Substitutions in a minibinder against a DUF1902 protein

The target is the DUF1902 domain-containing protein from Parvibaculum sp.

Target sequence: MAGRLVIRAEWDEEAKVWIATSEDLPGLVTEAATVEQLIERAKAVIPELLEANGIAWDSSTPIHIMADRVEKFEATH

Starting binder sequence: SDKEIVEELAEEFAEDANEFTEDFLERLKEIGKKYKNDPEIQEKLREIRRNFNPAAMKGFIEVMTNFKELAELLAQ

Predicted complex (target, then binder):
């Protein structure tokens, strides 16, 4: 039994946005400039997506945000 | 049963729609990287995503809801 919903947030450097998708919640696709905003937007649509997918869920099921962002590091002197 | 067939079809649609969306967004990202110094292309890419994301989500919800209703009708 899955005890949480995993949302992947991927940073698009050129677009300057986080993009959220989820294998646990098919159909989720949204973006926001910050992870906090992304979480807010995802939470607004999750109940409808759960219903559409026929996924049983109670209000205590946590949402797990996994953020993926590649950054450059230059340590040149 | 026909209900089970519809439920299997809905699951296949959900998986394929998710894969399409992920591939579509990745291909837009690659274009964005190739033209990172072109403001007009960047603006157009933002517009494509802004229109695509809500439309894809709404369309997905509507189709999945229709599959669920069809499965319920077939169970009667």
């Amino acid at each position: 039994m899955a005890g949480r919903l995993v949302i992947r947030a991927e940073w698009d450097e050129e677009a300057k946005v986080w993009i959220a998708t989820s294998e646990d919640l098919p159909g989720l696709v949204t973006e926001a400039a910050t992870v906090e905003q992304l979480i807010e937007r995802a939470k607004a649509v999750i109940p409808e997506l759960l219903e559409a997918n026929g996924i049983a869920w109670d209000s205590s099921t946590p949402i797990h945000i996994m953020a993926d962002r590649v950054e450059k590091f230059e340590a040149t002197h | 049963s026909d209900k089970e067939i519809v439920e299997e079809l809905a699951e296949e649609f959900a998986e394929d729609a998710n894969e399409f969306t992920e591939d579509f967004l990745e291909r837009l990202k690659e274009i964005g990287k190739k033209y990172k110094n072109d403001p007009e292309i960047q603006e157009k890419l933002r517009e494509i995503r802004r229109n695509f994301n809500p439309a894809a989500m709404k369309g997905f919800i509507e189709v999945m809801t229709n599959f669920k209703e069809l499965a319920e009708l077939l169970a009667q």

All structures and effects on binding described here are computed predictions, not measurements.

Candidate 1. E22I is predicted to bind more tightly than the starting design. On binder helix 1, the glutamate only grazes target T21, whereas isoleucine packs against it, probably because a branched hydrocarbon suits the threonine's methyl group. Binder R49 also gains contact with target I19, while binder A14 loses its packing on target P26. E22I is kept.

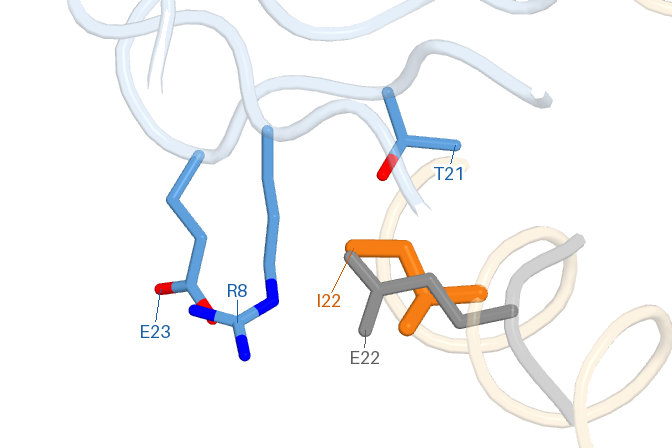
E22I, with the old side chain in gray, the new one in orange and target R8, T21 and E23 in blue. Here and below, any dashes link polar atoms that lie close in one sampled model; the text follows the consensus of the predictions, so the two can differ.

Candidate 2. A14E comes out far behind the best design so far in the prediction. The helix 1 alanine lies at the edge of target P26 and N53, and glutamate reaches far enough to pack on P26. The cost may come from pressing a charge against a nonpolar ring. A14 stays.

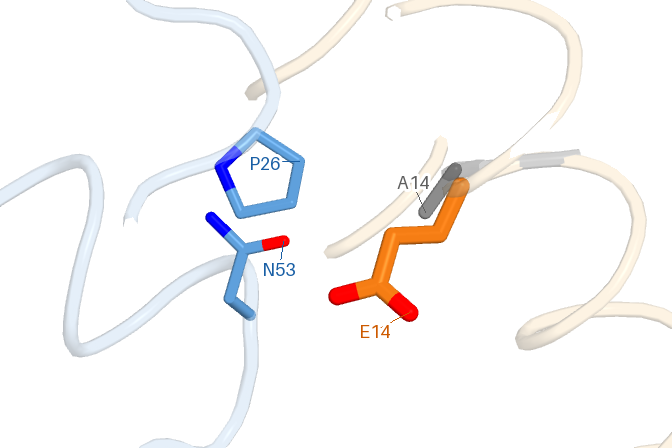
A14E beside target P26 and N53.

Candidate 3. T21V/F60Y leaves predicted binding about the same. On helix 1, valine rests on target V29 as threonine does. On helix 2, tyrosine keeps the phenylalanine's contacts with target P26, G27 and N53 and adds a hydrogen bond to that asparagine, while binder R49 loses target I19. The substitutions could each be neutral or could offset one another, and neither is kept.

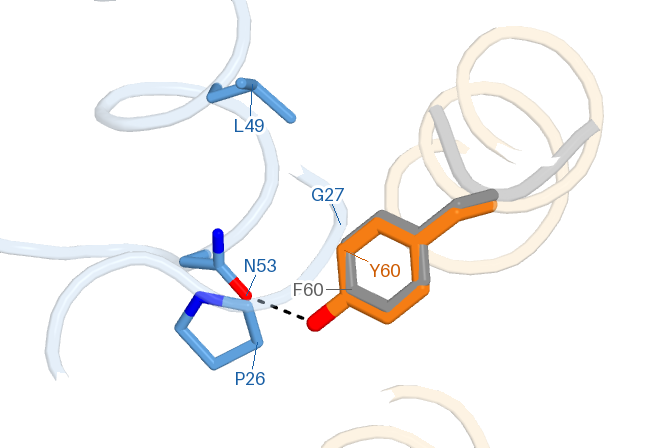
F60Y with target P26, G27, L49 and N53.

Candidate 4. With E26H/R50K, the modelled interface improves. Binder E26 on helix 1 has no stable partner, but histidine packs against target E10 and hydrogen-bonds to it. On helix 2, lysine turns the arginine's marginal contact with target E31 into a salt bridge. Binder A14 regains target P26, and binder K29 loses its salt bridge to target E10. Both new residues plausibly suit these acidic strands, though their contributions cannot be separated. Both carry forward.

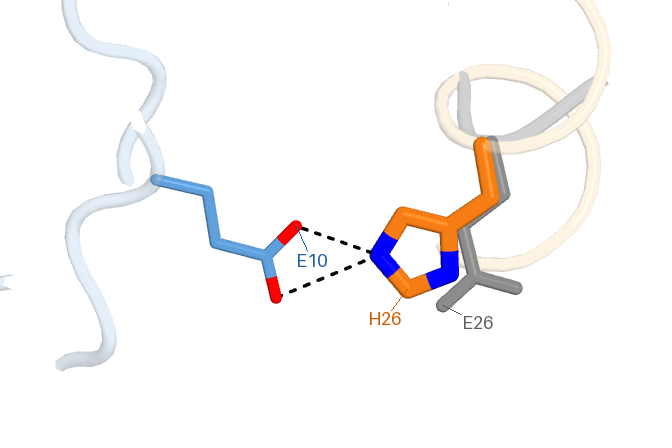
E26H next to target E10.

Candidate 5. H26N/R49L is predicted to bind far worse. In the best design so far, binder H26 engages target E10, while binder R49 on helix 2 lies against target I19 and forms a salt bridge with target E31. The variant cannot be placed reliably, so its contacts are unknown. Leucine cannot make that salt bridge and asparagine may fall short of E10, so either could be responsible. The pair is dropped.

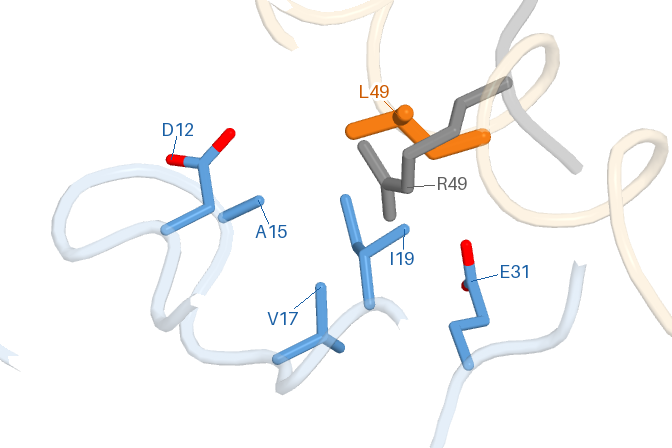
R49L laid onto the earlier design's pose, with target D12, A15, V17, I19 and E31.

Candidate 6. With T65F, the modelled interface deteriorates sharply. The helix 2 threonine only brushes target A52, whereas phenylalanine packs on target A15 in a shifted pose. Binder N18 loses its hydrogen bond to the target S22 backbone, and both it and binder A14 leave target P26. New packing of binder N18 on target V29 and binder M57 on target G27 apparently fails to compensate. T65 stays.

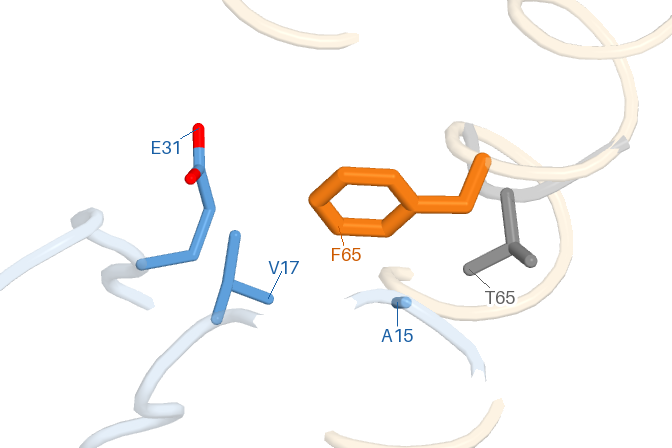
T65F with target A15, V17 and E31, the old binder laid onto the new pose.

Candidate 7. R49A is predicted to impair binding severely. Alanine has neither the arginine's reach toward target I19 nor its charge for target E31, and no dependable binding pose emerges. This single substitution suggests that R49 is an anchor, whose loss may also account for candidate 5. The arginine is retained.

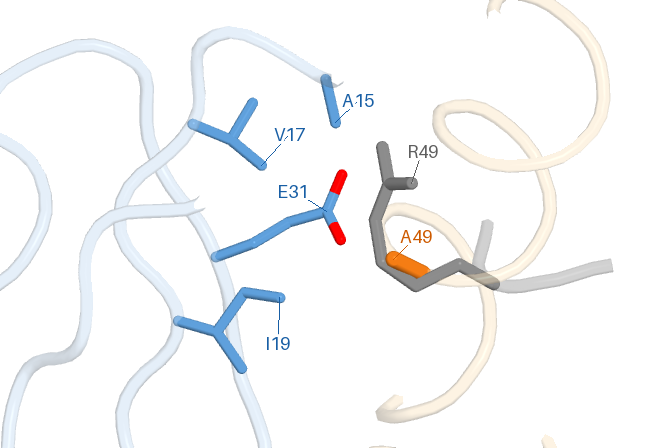
R49A laid onto the earlier design's pose, with target A15, V17, I19 and E31.

Candidate 8. T21V, now alone, is predicted to bind far more weakly. Binder T21 packs on target V29, and the variant has no trustworthy pose for comparison. Valine merely trades a hydroxyl for a methyl and is tolerated in candidate 3, so the contacts do not explain the result. The effect may depend on F60Y or E26H/R50K, which differ between the two candidates. Threonine stays.

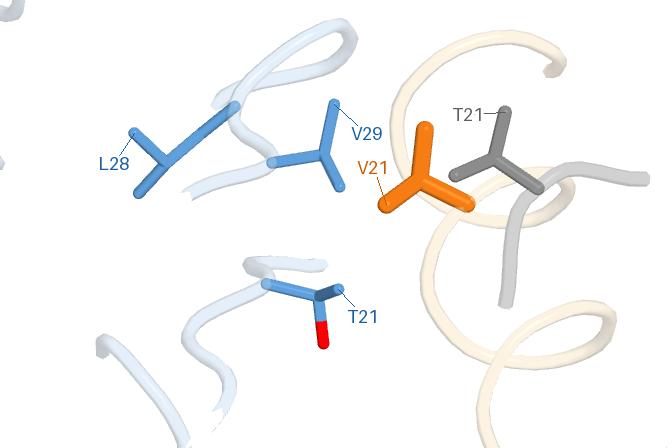
Binder T21V laid onto the earlier design's pose, with target T21, L28 and V29.

Candidate 9. K29G falls far behind in the prediction. The helix 1 lysine hydrogen-bonds to the backbone of target W11 and lies against target D12; with glycine, the binder's placement becomes uncertain. Removing the side chain forfeits those contacts, and glycine's flexibility may also loosen the helix. K29 is retained.

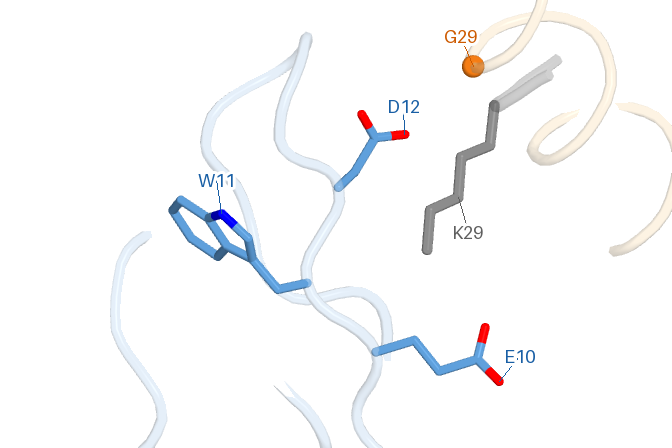
K29G near target E10, W11 and D12.

Candidate 10. I61A is predicted to bind worse. From helix 2, isoleucine packs against E48 and L49 on a target helix, while alanine only skims them and target A52. Binder R49 also loses its packing on target E31. A methyl group seems too small to cover this patch, and I61 stays.

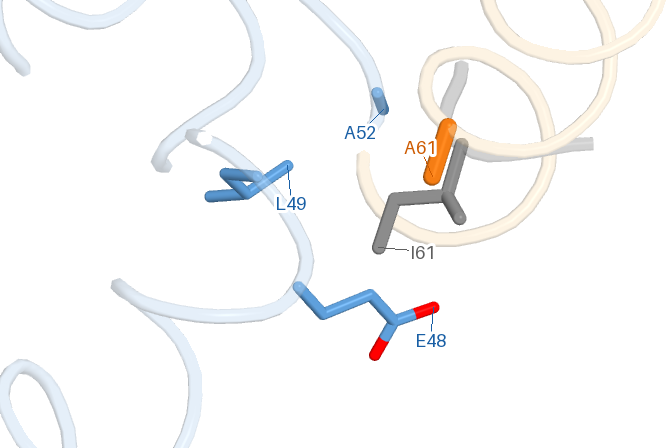
I61A facing target E48, L49 and A52.

Candidate 11. H26E/M57T is predicted to impair binding. Restoring glutamate replaces the histidine's hydrogen bond to target E10 with a nearby like charge. On helix 2, methionine covers target L28, V29, V45 and L49; threonine packs only on L49, though it hydrogen-bonds to the backbone of target G27 and V29. Binder I61 gains target A52. Repulsion, lost hydrophobic packing or both may outweigh the gains, and neither substitution is kept.

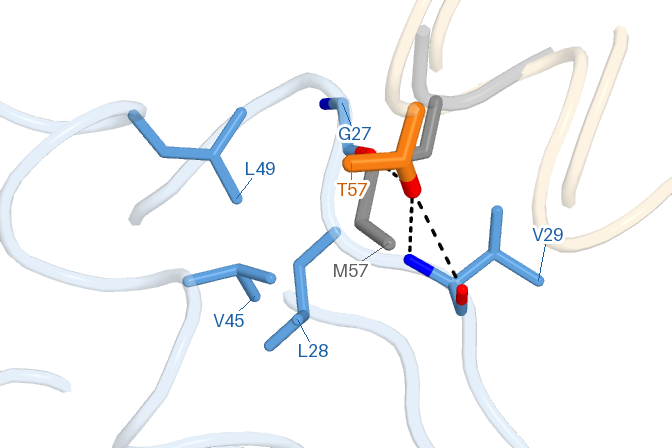
M57T among target G27, L28, V29, V45 and L49.

Candidate 12. N53I on binder helix 2 comes out ahead in the prediction. The asparagine touches target V29 and hydrogen-bonds to target E31, whereas isoleucine packs along target V29, T30 and E31. Broader nonpolar contact with this strand seems worth more than the hydrogen bond, perhaps because binder R49 and K50 already pair with E31. N53I joins the best design so far.

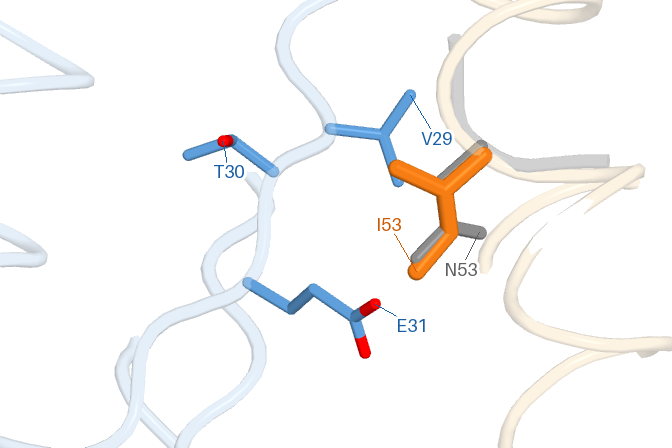
Binder N53I against target V29, T30 and E31.

Candidate 13. With T21S, the binder is predicted to bind more weakly. Serine keeps the hydroxyl but lacks the threonine's methyl group, and steady contact with target V29 disappears. The methyl probably supplies that packing, although the mixed results with valine suggest that shape is not the only requirement. Threonine again stays.

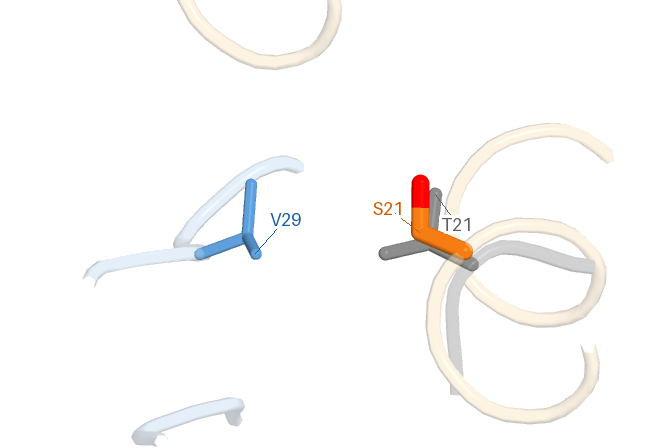
Binder T21S beside target V29.

Candidate 14. The substitution N18Y makes the modelled interface deteriorate. The helix 1 asparagine hydrogen-bonds to the backbone of target S22 and G27 and rests on target P26. Tyrosine exchanges these for packing on target S22 and E23, while binder M57 loses target V29 and binder I61 gains target A52. A compact amide appears to fit this loop's backbone better than a bulky ring. N18 is retained.

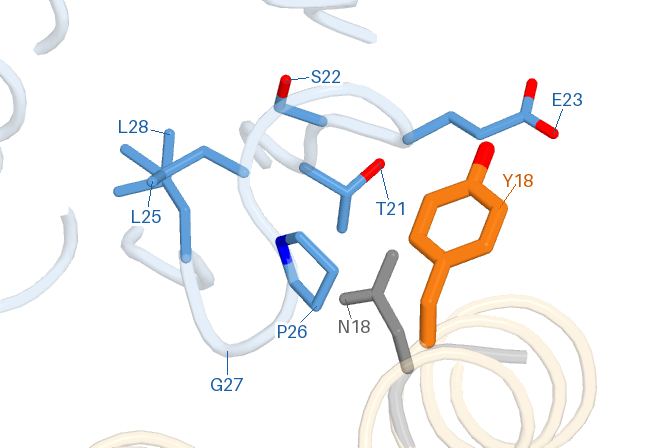
N18Y with the target loop, including S22, E23, P26 and G27.

Candidate 15. A56E comes out behind in the prediction. Both side chains at this helix 2 position make only glancing contact with target V29, so direct contacts explain little. The neighbouring binder M57 loses target L49, which may mean that the added charge disturbs the hydrophobic patch. A56 stays.

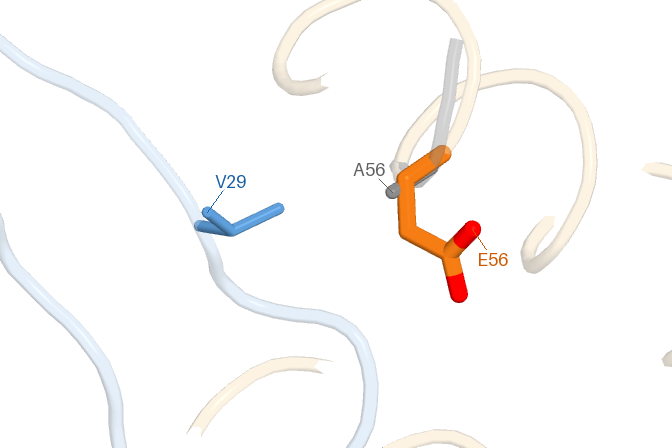
A56E near target V29.

Candidate 16. K33A makes no appreciable difference to predicted binding. Lysine and alanine alike scarcely reach target E14 from helix 1, suggesting that this charge contributes little to the interface. The substitution is not carried forward.

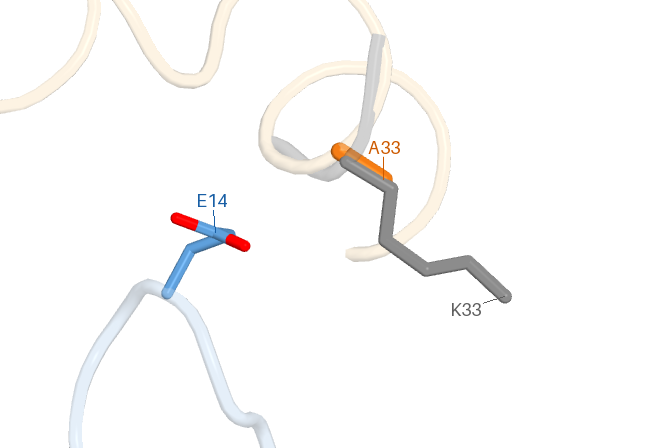
K33A near target E14.

The best design overall is candidate 12, which carries E22I/E26H/R50K/N53I. It is predicted to bind far more tightly than the starting design, and its interface is modelled with confidence.

Final binder sequence: SDKEIVEELAEEFAEDANEFTIDFLHRLKEIGKKYKNDPEIQEKLREIRKNFIPAAMKGFIEVMTNFKELAELLAQ

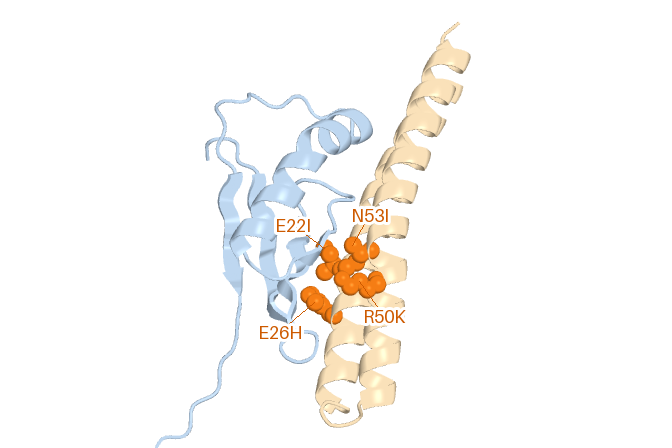
The final complex, with the target in pale blue, the binder in pale orange and the side chains that differ from the start as orange spheres.

Against this target, the predictions favor a nonpolar centre flanked by well-placed polar contacts. On binder helix 2, I53, M57 and I61 supply sizeable hydrophobic side chains for the target strand around V29 and the target helix around L49, while binder F60 lays an aromatic ring on target P26 and G27. On helix 1, the favored residues are a small amide at 18 for the target loop backbone, threonine at 21 for target V29 and a branched hydrophobe at 22 for target T21.

Around the target's acidic residues, the predictions favor hydrogen-bond donors and positive charges that actually reach a partner: binder H26 for target E10, binder K29 for target W11 and D12, and binder R49 and K50 for target E31, with H26 and K50 tested only in combinations. They disfavor trimming binder positions 21, 29, 49 or 61, adding glutamate at 14 or 56, and placing bulky aromatics at 18 or 65.